Engineer: The target is the glycine cleavage system transcriptional repressor from Moritella.

Target sequence: MTQNLVITALGSNSPGIVHKLIGHVSNCGCNIVDSRLAIFGNEFTLIMLLSGEWNAIIQLESSLPIKSQELDLITMMKRTERHEPISYDHTIEVEVTIPDATGIIEKFTLFFTNNNLNLAGLRSEILTAADNSDILKAHFTLNTTSDCDLAVLKSELSGLCTILNAEYHFTVDNKVITA

Starting binder: SSSSGFIYELKVKLKDEDGDEDEFSVYFSSKEKMEKFKKNLKEVKKSGLRNSFYIAERALMKIFGLSSFYASF

Analyst: Every structure and binding outcome here is a computed prediction, with nothing measured.

Engineer: What comes of changing the binder's serine 29 to asparagine and serine 47 to threonine?

Analyst: The pair is predicted to be beneficial and becomes the baseline. Loop residue Asn29 keeps serine's hydrogen bond to target Asp72 and adds one to its backbone. In the first helix, Thr47 packs against target Glu106, which serine only grazed. Either the longer amide or the extra methyl could be responsible.

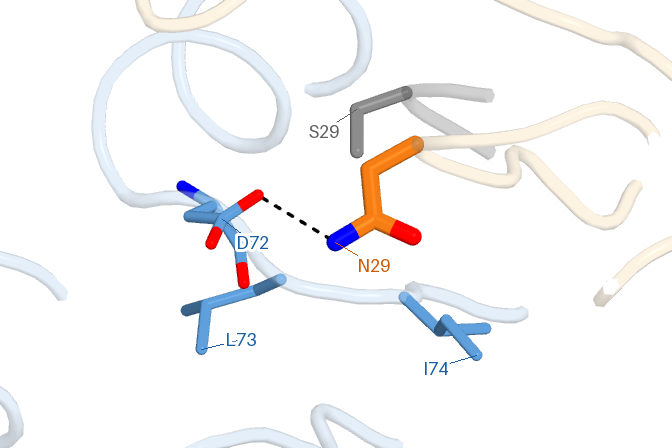
Serine 29 to asparagine beside target Asp72, with the old side chain gray, the new one orange and target residues blue. Throughout, dashed lines are the polar contacts of just the one model drawn; the text goes by what most predictions agree on, which may be fewer bonds.

Engineer: How about leucine 49 to aspartate with leucine 60 to methionine?

Analyst: That design is predicted to be deleterious, so the baseline stays. The binder's Leu49 lay against target Thr109, which aspartate hardly reaches. In the second helix, Met60 keeps leucine's contacts with target Leu10 and Met76 and adds Thr8 and Ile74. That wider reach may not offset the lost loop packing, or methionine's flexibility may itself cost something.

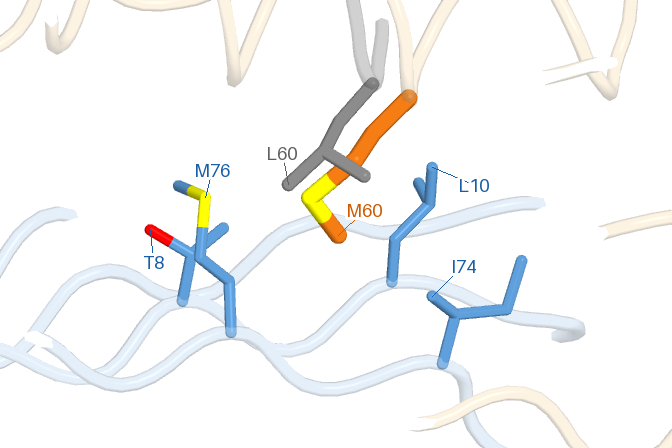
Leucine 60 to methionine among target Thr8, Leu10, Ile74 and Met76.

Engineer: And threonine 47 to tyrosine with phenylalanine 64 to glutamine?

Analyst: The prediction is strongly deleterious. Binder Tyr47 still rests on target Glu106. The binder's Phe64 covered target Leu10, Gly11, Glu43 and Ile74, whereas glutamine keeps the Leu10 packing and hydrogen-bonds to Glu43. A polar bond is probably poor compensation for a ring covering that largely nonpolar patch.

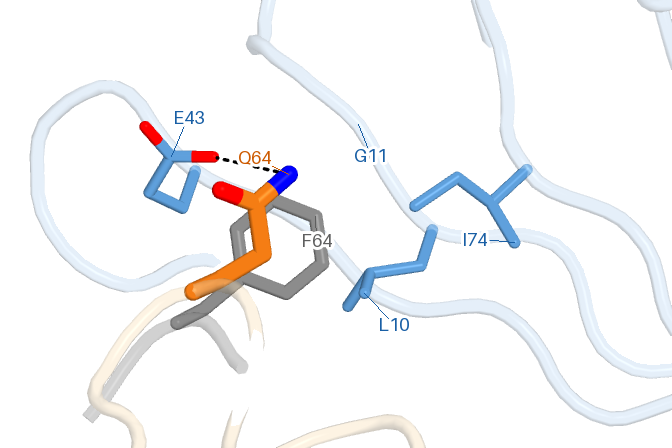
Phenylalanine 64 to glutamine near target Leu10, Gly11, Glu43 and Ile74.

Engineer: What if leucine 60 to methionine comes with glutamate 17 to arginine?

Analyst: Together they are predicted to be strongly deleterious. The binder's Glu17 only brushed target Thr113, and arginine finds no stable partner. Met60 now meets target Ile74 and Met76 but loses Leu10. Hydrogen bonds also disappear from binder Asn29 to the target's Asp72 backbone and from binder Glu57 to target Thr8, suggesting a wider disturbance.

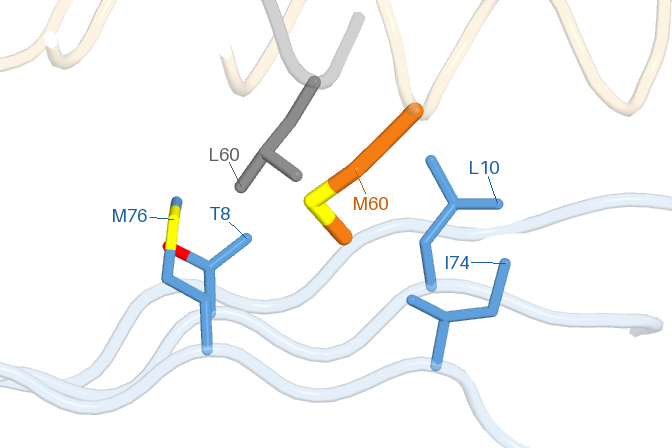
Leucine 60 to methionine with target Thr8, Leu10, Ile74 and Met76.

Engineer: Take phenylalanine 24 to arginine and tyrosine 70 to histidine.

Analyst: This is predicted to be highly deleterious, with no reliable placement of the binder. Its Phe24, on the second strand, packed against target Met76 and Lys78, where arginine would bring positive charge near the lysine. Its Tyr70, on the third strand, only skimmed target Ala38, Leu122 and Arg123. Losing Phe24 is the likelier cause, though neither replacement is isolated.

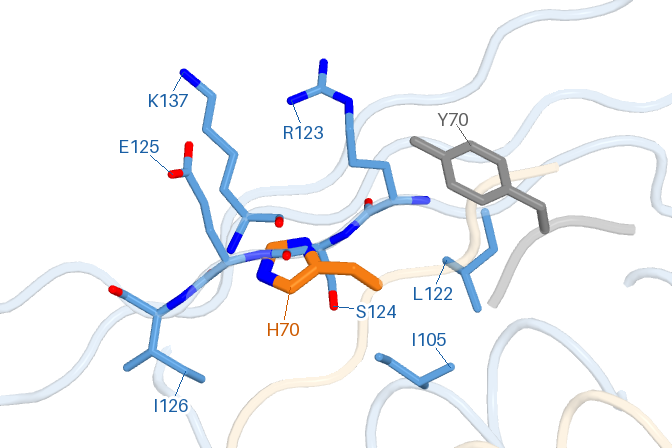
Tyrosine 70 to histidine, overlaid on the earlier pose near target Leu122, Arg123 and Ser124.

Engineer: What about isoleucine 7 to valine and phenylalanine 69 to glycine?

Analyst: A strongly deleterious effect is predicted. Binder Val7 keeps target Pro65 and Gln69 but loses Ile66. The binder's Phe69 lay on target Leu119 and Leu122, while glycine merely grazes Phe40 and Ser124. Both replacements remove hydrophobic surface, and glycine may also loosen its loop.

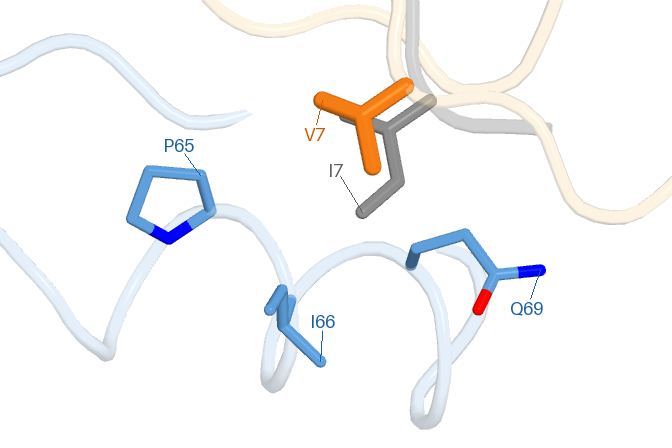
Isoleucine 7 to valine against target Pro65, Ile66 and Gln69.

Engineer: Suppose we change methionine 61 to tyrosine and phenylalanine 73 to proline.

Analyst: The design is predicted to be deleterious. Binder Tyr61 trades packing on target Phe40 for Leu10, and adds a hydrogen bond to its existing neighbor Thr45. The binder's terminal Phe73 spanned target Asp34, Arg36, Ile47 and Leu49, but proline just brushes Asp34. Uncovering that stretch of sheet plausibly outweighs the new bond.

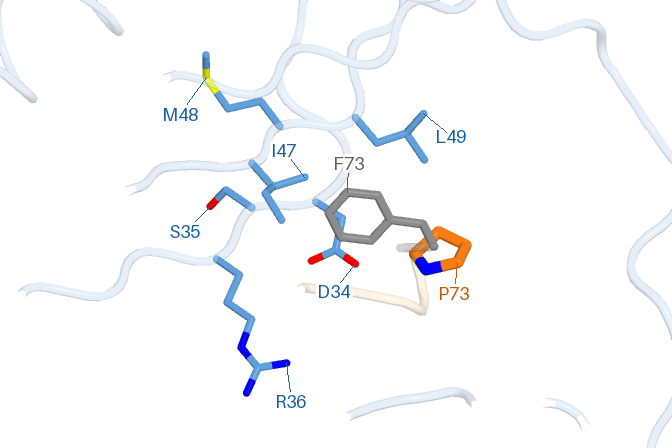
Phenylalanine 73 to proline near target Asp34, Arg36, Ile47 and Leu49.

Engineer: How does glutamate 17 to arginine fare with tyrosine 27 to histidine?

Analyst: It is predicted to be strongly deleterious. Binder Arg17 has only glancing contact with target Thr109 and Thr113. On the second strand, His27 preserves tyrosine's backbone hydrogen bond to target Thr75 and its packing on Pro65, but loses Met77. The smaller ring may fit less well, although Arg17 appears in another poor design and could share the blame.

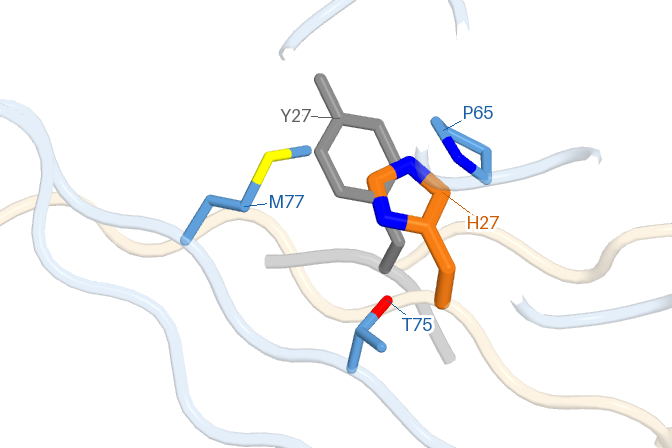
Tyrosine 27 to histidine beside target Pro65, Thr75 and Met77.

Engineer: And glycine 48 to alanine with tyrosine 70 to isoleucine?

Analyst: These replacements are also predicted to be strongly deleterious. Binder position 48, in a loop, stays at the fringe by target Leu110. Ile70 actually gains packing on target Leu119 and Leu122 and a backbone hydrogen bond with Leu122, while binder Phe53 loses target Ile47. The contacts do not readily explain so large a drop.

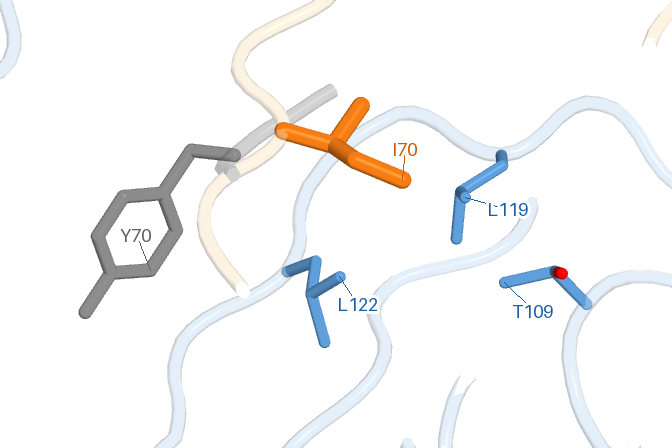
Tyrosine 70 to isoleucine near target Leu119 and Leu122, with the old binder overlaid on the new pose.

Engineer: What happens with serine 3 to arginine and phenylalanine 24 to aspartate?

Analyst: The predicted effect is highly deleterious, and the binding mode becomes uncertain. The binder's Ser3 had no lasting target contact. Aspartate could in principle pair with target Lys78, but cannot cover Met76 as Phe24 did. Designs with either charge at position 24 fare poorly, suggesting that nonpolar bulk matters there.

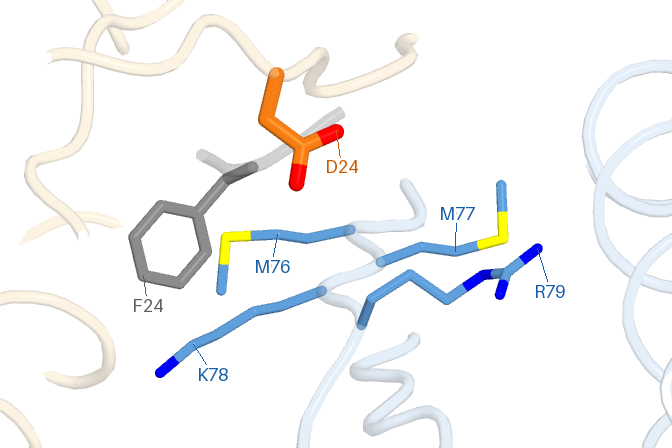
Phenylalanine 24 to aspartate, overlaid on the earlier pose beside target Met76 and Lys78.

Engineer: Consider tyrosine 54 to serine and serine 67 to valine.

Analyst: That combination is predicted to be strongly deleterious, leaving no dependable pose. From the second helix, the binder's Tyr54 packed on target Leu119 and hydrogen-bonded to its backbone, and serine is probably too short to do both. Binder Ser67 only lightly touched target Ser124, though a branched valine might strain its loop.

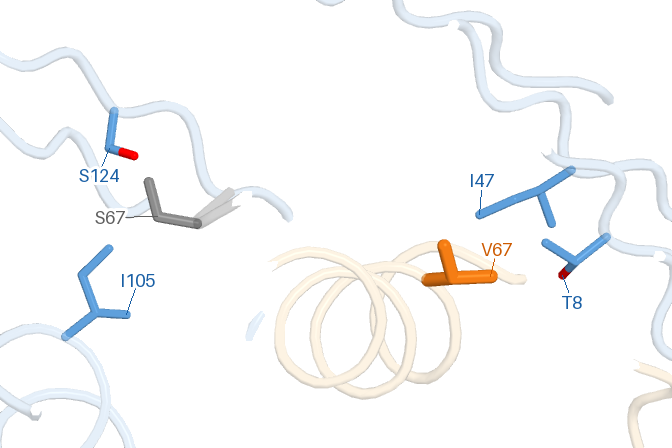
Serine 67 to valine, overlaid on the earlier pose with target Ile105 and Ser124.

Engineer: What about serine 3 to glycine and tyrosine 27 to arginine?

Analyst: Again the prediction is strongly deleterious, with no trustworthy complex. Binder Ser3 had no regular partner, whereas Tyr27 lay against target Pro65 and Met77. Arginine, like histidine, may be a poor substitute for a broad aromatic ring on those nonpolar side chains.

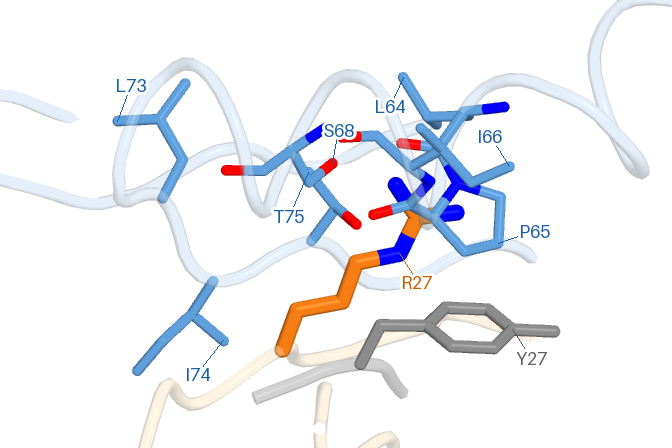
Tyrosine 27 to arginine, overlaid on the earlier pose near target Pro65 and Thr75.

Engineer: How about arginine 50 to leucine with alanine 71 to glycine?

Analyst: This design is predicted to be highly deleterious, and its placement is unresolved. The binder's Arg50 packed on target Thr113 and hydrogen-bonded to Asn114, a bond leucine's side chain cannot make. Binder Ala71 only skimmed target Arg36, Ala120 and Gly121, but glycine could destabilize the third strand. The two effects cannot be separated.

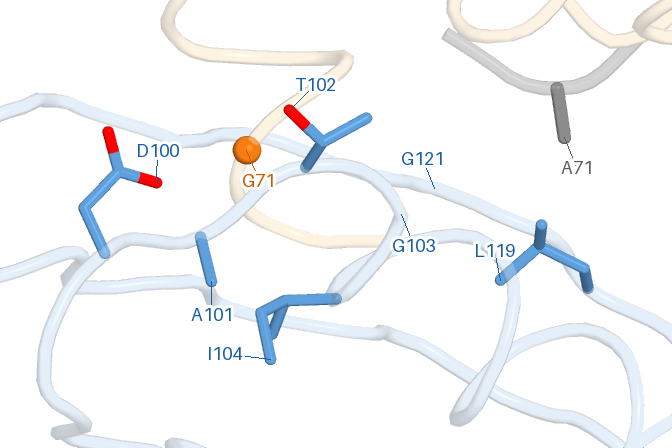
Alanine 71 to glycine, overlaid on the earlier pose with target Leu119 and Gly121.

Engineer: And glutamate 17 to aspartate with valine 26 to methionine?

Analyst: They are predicted to be deleterious. Binder Asp17 gives up a faint contact with target Thr113. Met26 packs on target Met76 as valine did, but binder Leu60 loses its own contact with Met76. The longer side chain may crowd that shared site, and methionine suits a strand less well than valine.

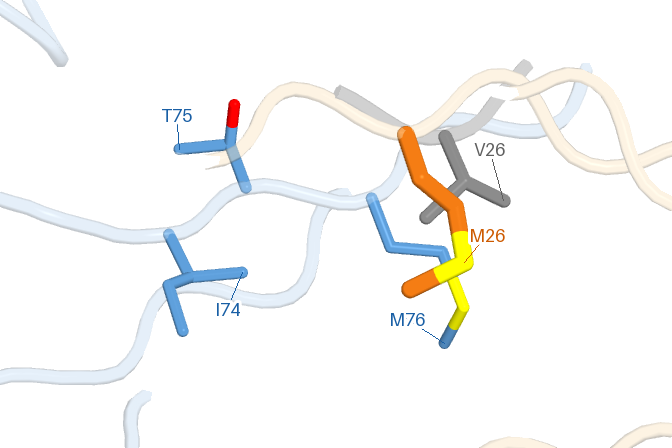
Valine 26 to methionine beside target Ile74, Thr75 and Met76.

Engineer: What comes of arginine 50 to lysine and serine 68 to proline?

Analyst: The pair is predicted to be beneficial, making this the new baseline. Binder Pro68 keeps serine's packing on target Leu122, adds Ile105, and makes a backbone hydrogen bond to Ser124. Its loop neighbors Ser67 and Phe69 settle against target Ser124 and Phe40, respectively. Meanwhile Lys50 drops arginine's contacts, and binder Arg58 loses its salt bridge to target Glu106. Proline may hold the loop in a shape that fits, though its contribution is not isolated.

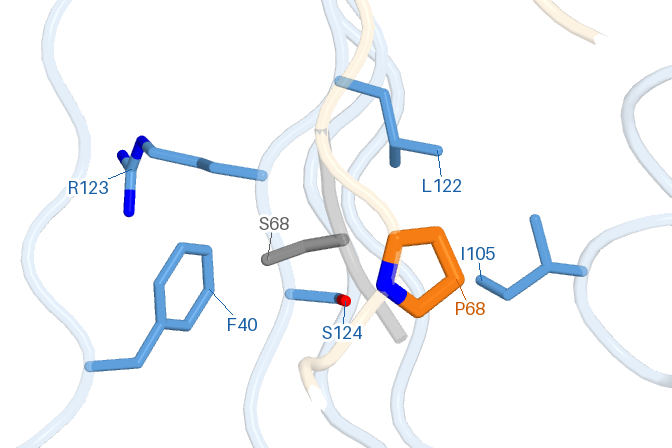
Serine 68 to proline among target Phe40, Ile105, Leu122 and Ser124.

Engineer: From there, what about serine 25 to leucine and tyrosine 70 to leucine?

Analyst: Against the new baseline, that is predicted to be deleterious. Binder Leu25 keeps the backbone hydrogen bond with target Met77 and adds packing on it. Leu70 retains what Tyr70 has in this baseline: packing on target Leu119 and Leu122 and a backbone bond with Leu122. These contacts leave the decline unexplained.

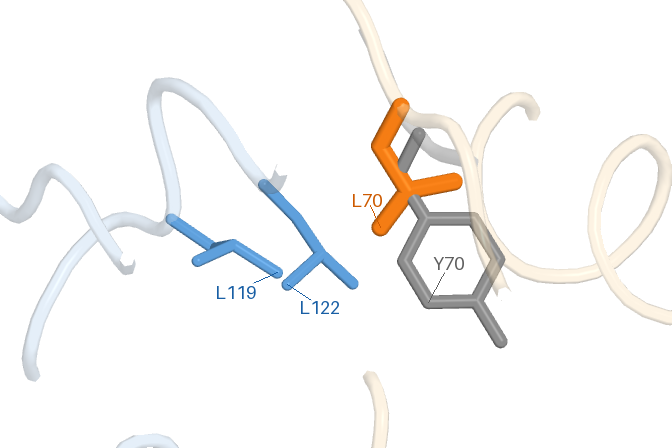
Tyrosine 70 to leucine against target Leu119 and Leu122.

Engineer: Take phenylalanine 53 to valine and phenylalanine 73 to aspartate.

Analyst: A strongly deleterious result is predicted. The binder's Phe53 reached from the second helix to target Val6, Ile47 and Met76, and Phe73 covered Asp34, Ser35, Arg36, Ile47 and Leu49. Neither replacement holds any contact, and binder Glu57 loses target Thr45 and Ile47. Removing both rings probably leaves the hydrophobic sheet uncovered.

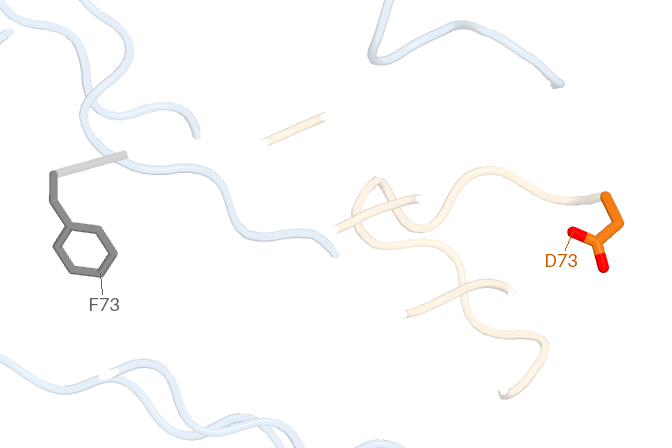
Phenylalanine 73 to aspartate, with the old binder overlaid on the new pose and no target residue close enough to draw.

Engineer: And phenylalanine 53 to methionine with leucine 60 to lysine?

Analyst: This is predicted to be highly deleterious, with no credible pose. Methionine keeps binder position 53 nonpolar but lacks the ring that met target Val6, Ile47 and Met76. Lys60 would put a charge where leucine packed on target Leu10 and Met76, which is likely costly.

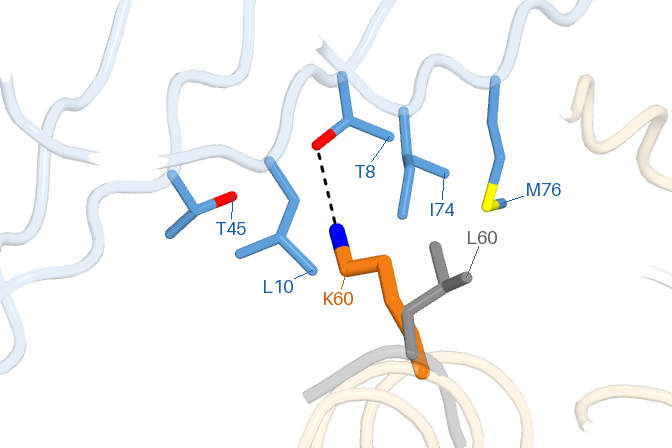
Leucine 60 to lysine among target Leu10, Ile74 and Met76.

Engineer: Which design is best overall, and what does this target want?

Analyst: The best carries serine 29 to asparagine, serine 47 to threonine, arginine 50 to lysine and serine 68 to proline. It is predicted to bind better than the start, with a confidently modelled interface.

Its sequence is: SSSSGFIYELKVKLKDEDGDEDEFSVYFNSKEKMEKFKKNLKEVKKTGLKNSFYIAERALMKIFGLSPFYASF

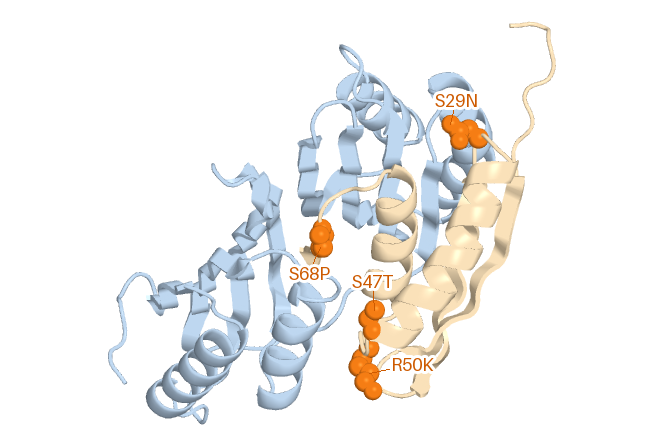
The final complex, with the target pale blue, the binder pale orange and the replaced side chains as orange spheres.

Analyst: The predictions favor broad nonpolar coverage of the target's sheet, with the caveat that replacements always come in pairs. That means aromatic rings at binder positions 53, 64 and 73 and leucine at 60, covering target Val6, Leu10, Ile47, Leu49, Ile74 and Met76. Binder Phe69 adds to this against target Phe40 and Ile47.

They also favor backbone pairing on both sides. Binder positions 25 and 27 bond with target Met77 and Thr75, supported by Phe24, a compact Val26 and Tyr27, with Ile7 on the nearby target helix. Binder Tyr70 pairs with target Leu122, while Pro68 packs on Ile105 and Tyr54 on Leu119. Polar side chains suit specific partners: binder Asp22 with target Lys78, Asn29 with Asp72, Thr47 with Glu106, and Glu57 with Thr8 and Thr45.

The predictions argue against shrinking the aromatic anchors, putting charge on the hydrophobic patches, or assuming that an added contact makes a better design.